# Tuning a minibinder against a Bacillus ParB-like protein

The starting design is a 67-residue minibinder that rests two helices and their connecting loop against a ParB-like nuclease family protein from Bacillus. All structures and binding effects here are computed predictions, not experimental findings.

Target: MKGRLMTIRLKQIVPIYTESISETVKKRMVRCIRNGGNLSKYLVLEKDPNHKRYYLLSGYVAYEAYKEAGLSTVDCIIKPFSDRTEQMVQLLQNMFHDSRSDWMGKSVFISTLLDKGTSIKEIAKRVGVKAKDLERYLLHPEIP

Starting design: MSDIELTPEELKEIKEIMANLYRRYLKNAGKYGKKSKEEIIDMIADYFAKQHPQLSKESIIEFLKKQ

Backbone model:
Amino acid sequence: MKGRLMTIRLKQIVPIYTESISETVKKRMVRCIRNGGNLSKYLVLEKDPNHKRYYLLSGYVAYEAYKEAGLSTVDCIIKPFSDRTEQMVQLLQNMFHDSRSDWMGKSVFISTLLDKGTSIKEIAKRVGVKAKDLERYLLHPEIP
Amino acid sequence: MSDIELTPEELKEIKEIMANLYRRYLKNAGKYGKKSKEEIIDMIADYFAKQHPQLSKESIIEFLKKQ
Repeated sequence: MKGRLMTIRLKQIVPIYTESISETVKKRMVRCIRNGGNLSKYLVLEKDPNHKRYYLLSGYVAYEAYKEAGLSTVDCIIKPFSDRTEQMVQLLQNMFHDSRSDWMGKSVFISTLLDKGTSIKEIAKRVGVKAKDLERYLLHPEIP
Repeated sequence: MSDIELTPEELKEIKEIMANLYRRYLKNAGKYGKKSKEEIIDMIADYFAKQHPQLSKESIIEFLKKQ
């Protein structure tokens, strides 16, 4: 992973979307943090080139747990800013690899990438899925 | 300072995303006959109101009805 370890203020972290998270998993993480333990993974962020803020690319459940536990700062892996398209592709990769990702989130990101000019074939290649797996999220949500 | 600030450019981008999604769903729903215009608007507004607490569901519905 290309990035450097930095201590970041939680209020400077900006989630790109609101993820549906397991309350059970979050509550376990909160207990771990409050008991002085470390979570097994760092948050992965990209630094905004023009503002003092960081975009959250990975670790959404942990991020919510840190907030609930009341921490002001956390150690994070900071990557240089790529661009919005690359951020969306990375998040879409995570959504397809996470069984708890919701249908609407995938649909919105796929639709937005297409609107910005990325072809369905290129999205499929970069995300690591088949084009047909993306196409089901461009159809009416009740149609498999 | 507020934690829930949307810049004018961010708001414009969110509106464009919602409008394009609405048009895409409307086109696809016509193909399958499964969702009314009102159902599509409600589905999109429900999702985006949850994503952006600064926007009420009612305001999003009104915006989409004009698209």

On the binder's first helix, Glu10 pairs with target Arg53, Ile17 lies against target Thr112, Arg24 pairs with target Asp115, and Tyr25 meets target Trp103 and Ser107. On the second, Tyr47 covers target Met104, Gly105 and Val108, while Gln51 reaches target Thr18.

Each trial mutates the running best and is compared with it. Residues belong to the binder unless marked as the target's.

## 1. Y32V

Loop residue Tyr32 leans on target Leu139. Which direction does binding move with Y32V? Nowhere much: the prediction stays flat, and the start remains the running best. Valine still reaches target Leu139 and adds target His140 and Glu142, so the aromatic ring appears dispensable.

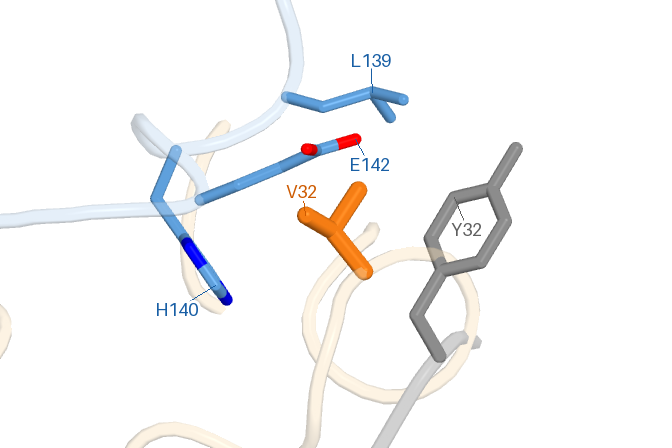
Y32V, with the old binder laid onto the new pose: old side chain gray, new one orange, and target Leu139, His140 and Glu142 blue. The close-ups each come from a single predicted structure, whose polar contacts are dashed; a bond that most other predictions lack is treated as absent in the text.

## 2. E10Q + R24L + Y25F + Y47R

Glu10 and Arg24 form salt bridges, while Tyr25 and Tyr47 cover the target helix around Trp103 and Met104. Would these mutations be worth keeping? No, predicted binding declines sharply, and the binder cannot be placed reliably. Putting a charge against the nonpolar patch under Tyr47 may contribute, though no mutation is isolated.

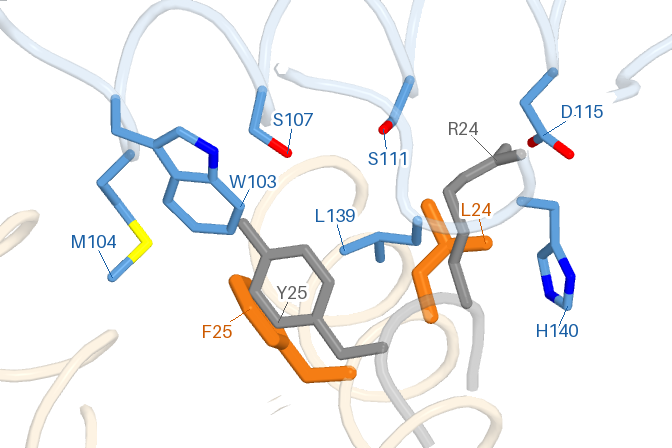
Y25F and R24L near target Trp103, Ser107, Ser111 and Asp115.

## 3. E10A + E13R + Y47E + Q51E

Alongside Glu10 and Tyr47, this trial changes Glu13, which grazes target Lys116, and Gln51, which hydrogen-bonds to the backbone of target Thr18. What is the set likely to do to binding? Greatly diminish it, the model predicts. No dependable pose emerges. Glutamate is plausibly a poor substitute for a packed ring, and Arg13 could repel target Lys116.

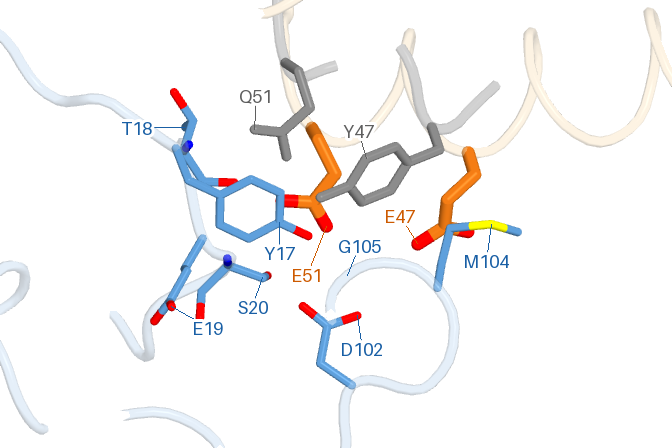
Y47E and Q51E near target Tyr17, Thr18, Asp102 and Met104.

## 4. E10D + Y25F + K35A + Q51S

Glu10, Tyr25 and Gln51 all make polar contacts, and Lys35 rests on target His140. Do these mutations leave affinity intact? No, predicted affinity drops, and the pose shifts. Asp10 keeps the salt bridge and Ala35 meets target Ile143, but Phe25 and Ser51 lose the hydrogen bonds to target Ser107 and Thr18. Those losses may outweigh the new packing.

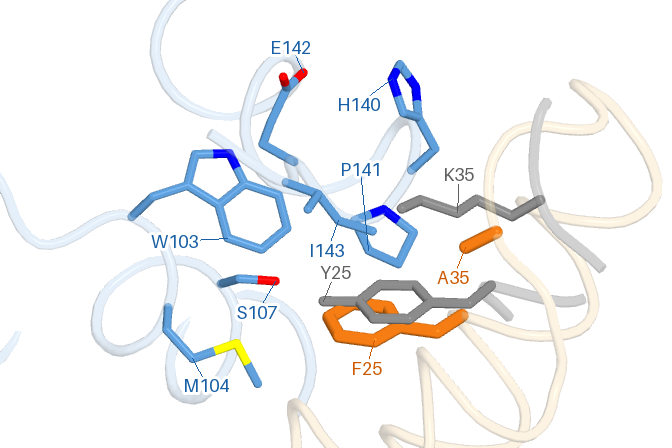
Y25F and K35A near target Trp103, Ser107, Pro141 and Ile143.

## 5. K35T

Lys35 sits in the connecting loop, against target His140. Does K35T improve binding? No, it is predicted to be roughly neutral and is not kept. The shorter threonine only brushes that histidine, suggesting the contact contributes little.

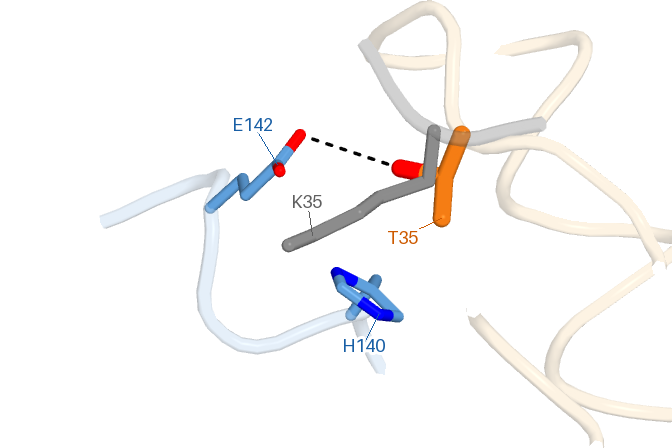
K35T beside target His140 and Glu142.

## 6. R24Q + Y32H

Besides pairing with target Asp115, Arg24 hydrogen-bonds to target Ser111 and lies along target Leu114 and Leu138. Tyr32 touches target Leu139. Which way does binding move when both change? Downward, in the model. Gln24 retains only the hydrogen bond, and His32 just skims target His140. Reduced packing against the target's leucines is a plausible cause.

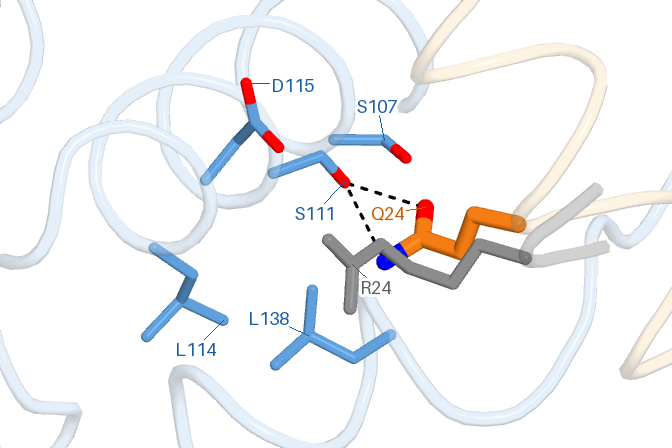
R24Q among target Ser111, Leu114, Asp115 and Leu138.

## 7. E13V + K35E + F48W + K50T

Phe48 presses on target Val108 and Lys35 on target His140, while Glu13 and Lys50 graze target Lys116 and Thr18. Would this set be worth adopting? No, computed binding falls steeply, leaving no trustworthy pose. Tryptophan may be too bulky at position 48, but there are no contacts to confirm it.

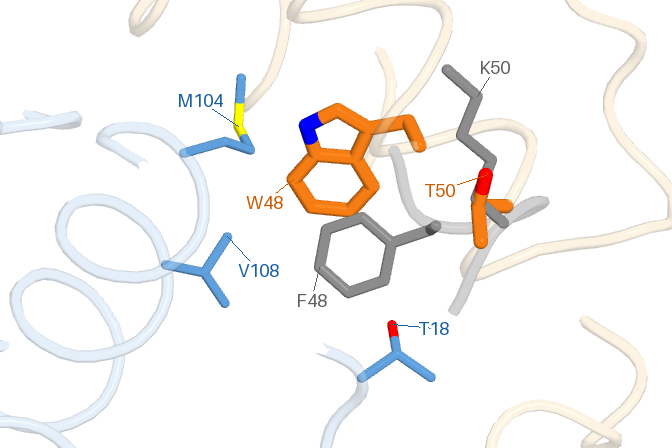
F48W and K50T near target Thr18, Met104 and Val108.

## 8. R24M

Arg24 offers a charged tip to target Asp115 and a long stalk to the neighboring surface. What is R24M likely to do to binding? Likely nothing, by the prediction, so arginine stays. Methionine gives up the salt bridge yet still packs against target Ser111 and Leu138. A long nonpolar reach can apparently stand in for the charge.

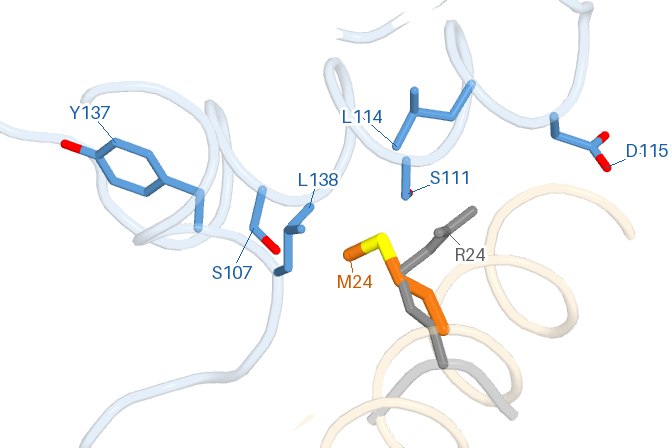
R24M among target Ser111, Leu114, Asp115 and Leu138.

## 9. E10D

Glu10, early in the first helix, forms a salt bridge with target Arg53. Does E10D leave affinity unchanged? No, predicted affinity actually increases, and this becomes the running best.

Aspartate holds the same bridge with a side chain one carbon shorter. Ile4 now meets target Gln12 and Val14, and Glu13 settles against target Arg84, although Asn20 loses its hydrogen bond to target Asp115. The shorter link may draw this end of the binder closer.

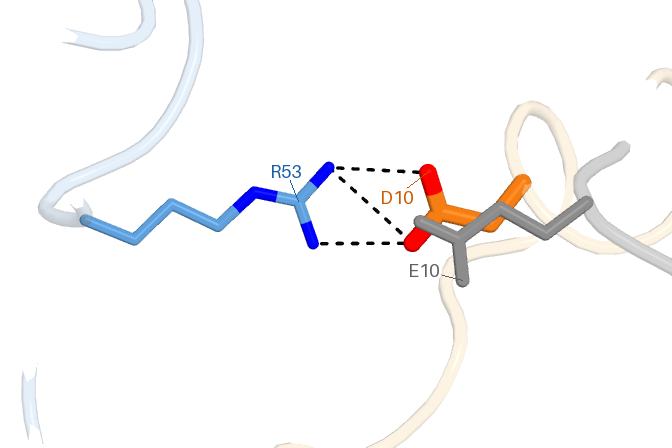
E10D facing target Arg53.

## 10. M1K + R24S + Y25M + Y47W

The backbone of Met1 hydrogen-bonds to target Lys67, while Arg24, Tyr25 and Tyr47 line the target helix from Trp103 to Asp115. Does this set improve binding? No, it makes modelled binding worse. Trp47 keeps the old packing and adds target Tyr17 and a hydrogen bond to target Asp102. However, Ser24 loses steady contact and Met25 lacks the bond to target Ser107, which may cost more.

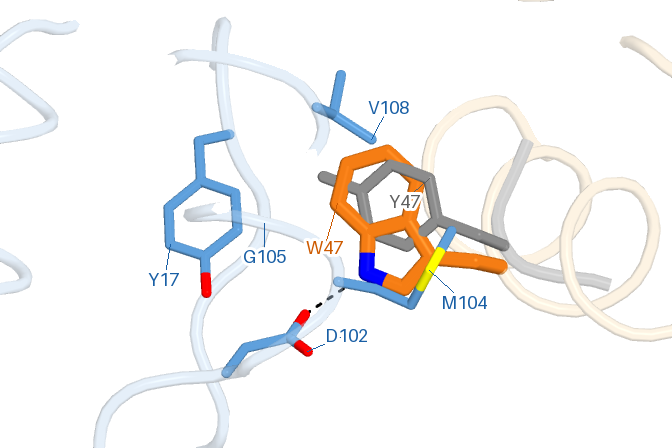
Y47W near target Tyr17, Asp102, Met104 and Val108.

## 11. M1N + G30A

Met1 holds target Lys67 through its backbone, and Gly30 has no lasting target contact. Where does binding go with this pair? It is predicted to stay flat, and neither is kept. Asn1 makes only glancing contacts and Ala30 no steady ones, so little seems to depend on either change.

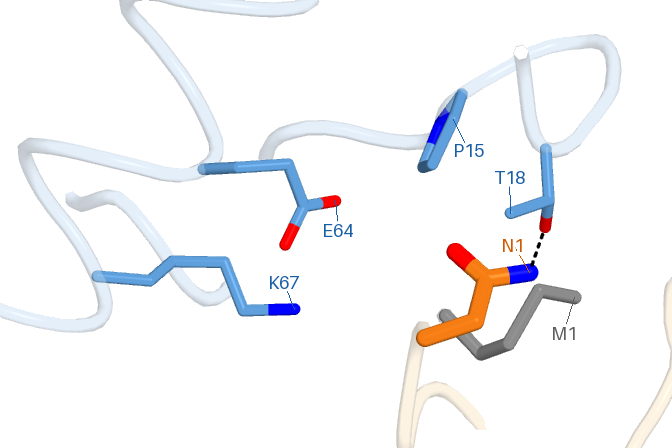
M1N near target Pro15, Thr18, Glu64 and Lys67.

## 12. E13D + F48M

Glu13 now forms a salt bridge with target Arg84, and Phe48 rests on target Val108. Would these mutations be worth keeping? No, predicted binding declines heavily. Asp13 hardly reaches its partner, and Met48 has no stable hold on the target. Either loss could be responsible: position 13 may need glutamate's length, and position 48 phenylalanine's shape.

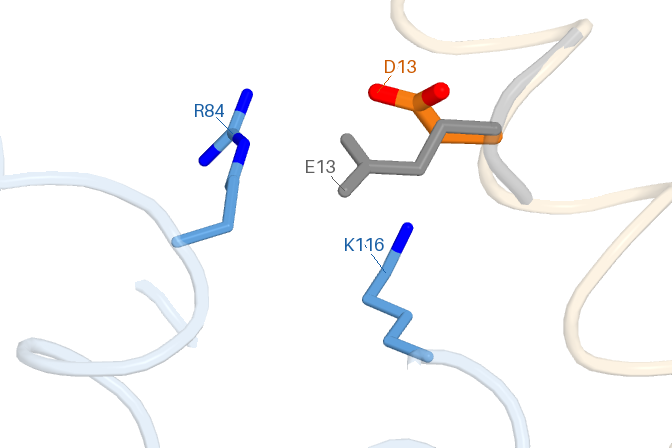
E13D beside target Arg84 and Lys116.

## 13. I17V + I44P

Ile17 sits against target Thr112, while Ile44, in the second helix, brushes target Met104. What is this pair likely to do? It is expected to weaken binding greatly. Val17 only grazes target Val108 and Thr112. Proline lacks the backbone hydrogen that a helix relies on, so it may also distort the support for Tyr47 and Phe48.

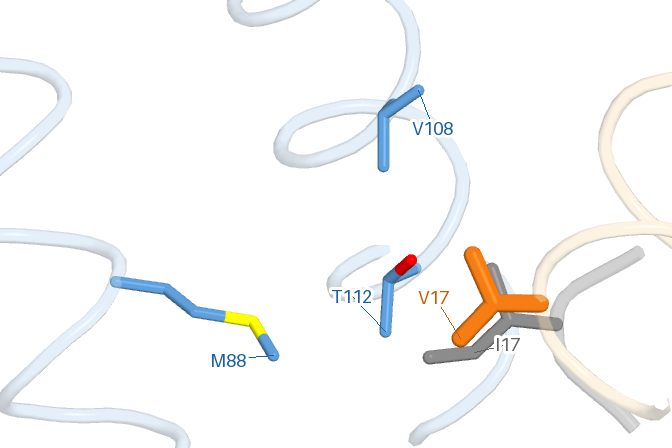
I17V near target Met88, Val108 and Thr112.

## 14. I4Y + H52Y

Ile4, in the N-terminal tail, touches target Gln12 and Val14. Loop residue His52 has no regular partner on the target. Does affinity stay the same with two tyrosines? No, computed affinity rises, and both join E10D in the running best.

Tyr4 lies against target Val14 and Pro15, whereas Tyr52 still makes no steady contact. Aromatic rings pack well against proline, making Tyr4 the likelier contributor, though neither mutation is tested alone.

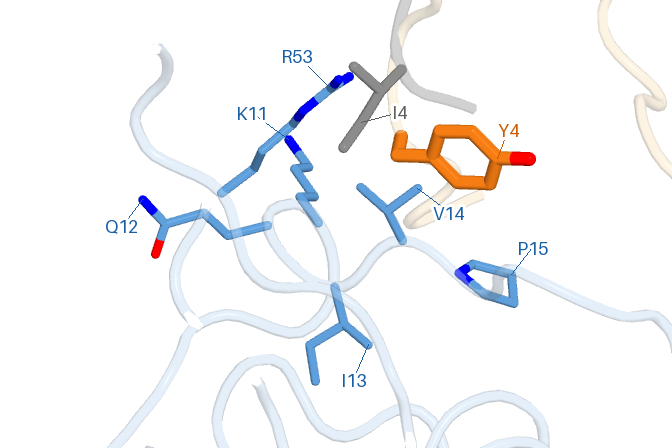
I4Y beside target Gln12, Val14 and Pro15.

## 15. E9P + E13M + K34I + K35E

Glu9 skims target His51, Glu13 pairs with target Arg84 and Lys116, and Lys34 and Lys35 touch target His140. Does this set improve binding? No, predicted binding is far worse. Met13 cannot form the salt bridges, Ile34 moves to target Ile143, and Glu39 ends up near the like charge of target Glu142. Poorer charge matching probably contributes, and proline may disturb the first helix.

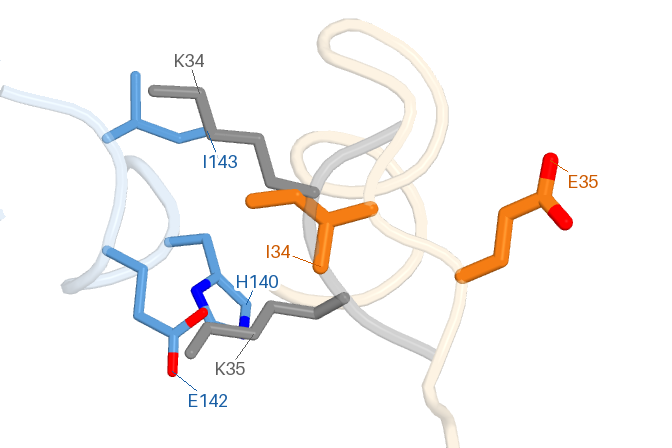
K35E and K34I near target His140, Glu142 and Ile143.

## 16. M1N

In the running best, Met1 no longer holds the target steadily. Which direction does binding move with M1N? Neither, really: the prediction is level, and methionine stays. Asn1 merely brushes target Lys67, as might be expected of a loose chain end.

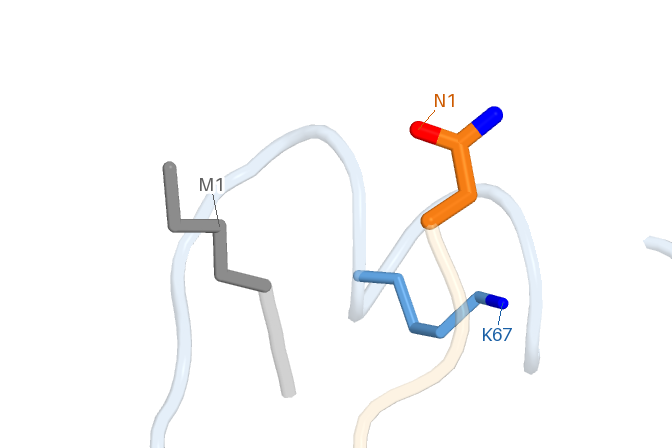
M1N near target Lys67, with the old binder laid onto the new pose.

## 17. S2E + Y25R

Ser2 touches target Leu10 and Lys11. Tyr25 nestles among target Trp103, Met104 and Pro141 and hydrogen-bonds to target Ser107. Is this pair worth adopting? No, modelled binding declines. Arg25 keeps the hydrogen bond but leaves target Met104 and Pro141, and Glu2 only grazes target Lys11. The largely nonpolar site may prefer a ring, though the tail could share the blame.

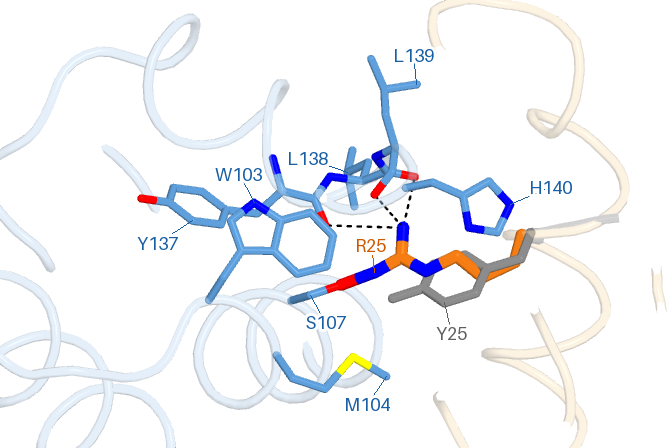
Y25R among target Trp103, Met104, Ser107 and His140.

## 18. K15E + A29F + K35L + K37E

Ala29, late in the first helix, just reaches target His140, which Lys35 also touches. Lys15 and Lys37 make no steady target contact. What are these mutations likely to do to binding? Enhance it, the model predicts, and all four enter the running best.

Phe29 fits among target Trp103, Leu138, Leu139 and Pro141, and Met43 gains target Met104 and Ile143. The other new side chains have no lasting target contact. Covering that hydrophobic patch is therefore the likeliest explanation, although A29F is not isolated.

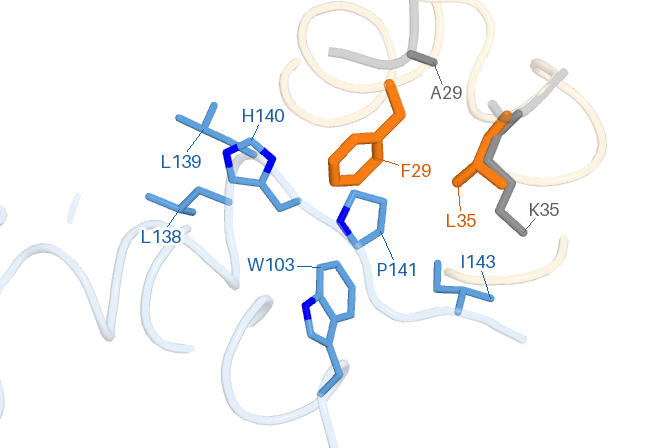
A29F and K35L near target Trp103, Leu138, Leu139 and Pro141.

## 19. D3H + Y4W + F29K + I44V

Asp3 pairs with target Lys67, Tyr4 covers target Val14 and Pro15, Phe29 fills the patch beside target Trp103, and Ile44 brushes target Met104. Does affinity survive these mutations intact? No, predicted affinity drops. Trp4 adds target Ile16, but His3 loses the salt bridge, Lys29 leaves the patch, and Asn28 loses its bond to the backbone of target Leu138. This fits a preference for a hydrophobic residue at 29 without proving it.

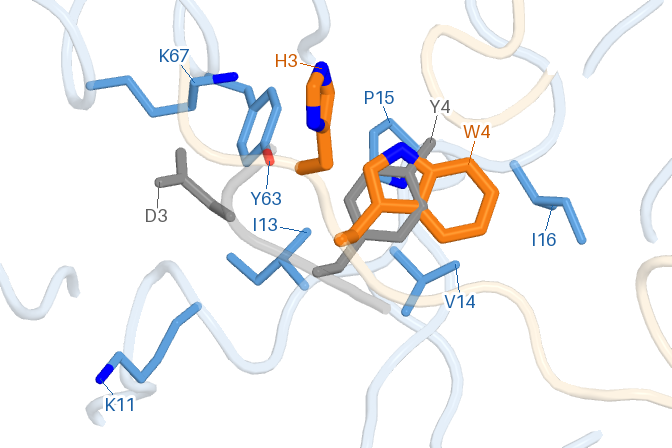
Y4W and D3H near target Val14, Pro15, Ile16 and Lys67.

## What this target wants from a binder

The best design comes from trial 18 and carries I4Y + E10D + K15E + A29F + K35L + K37E + H52Y. It is predicted to bind far better than the start, with a confidently modelled interface.

Final design: MSDYELTPEDLKEIEEIMANLYRRYLKNFGKYGKLSEEEIIDMIADYFAKQYPQLSKESIIEFLKKQ

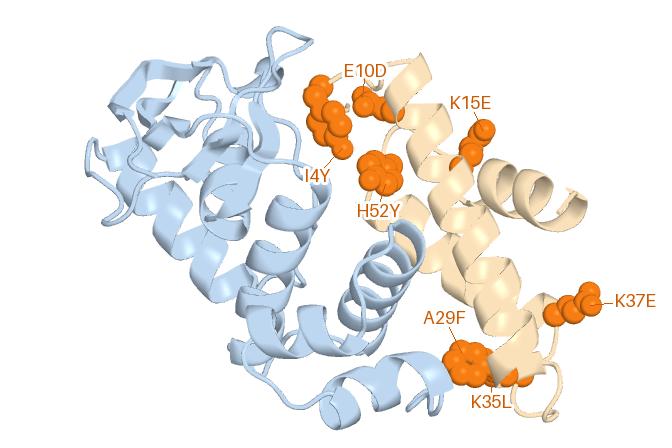
The final complex, with the target pale blue, the binder pale orange, and side chains that differ from the start as orange spheres.

The predictions favor aromatic cover for the target's nonpolar surface: Tyr25 at target Trp103 and Met104, with its hydroxyl bonded to target Ser107, Phe29 at target Trp103, Leu138, Leu139 and Pro141, and Tyr47 and Phe48 at target Val108. Ile17 and a long side chain at 24, arginine or methionine, extend that packing along the target helix.

Around the edge, they favor Tyr4 against target Val14 and Pro15, Gln51 bonded to target Thr18, and acids facing positive charges: Asp3 for target Lys67, the short Asp10 for target Arg53, and the longer Glu13 for target Arg84. Positions 1, 32 and 35 tolerate the single mutations tried.

Predicted binding suffers in designs that put charges at 25, 29 or 47, shorten 24 to a polar residue, replace Glu13 or Phe48, or add proline to a helix. Most of these preferences are inferred from combined mutations, and E10D is the only predicted gain shown on its own.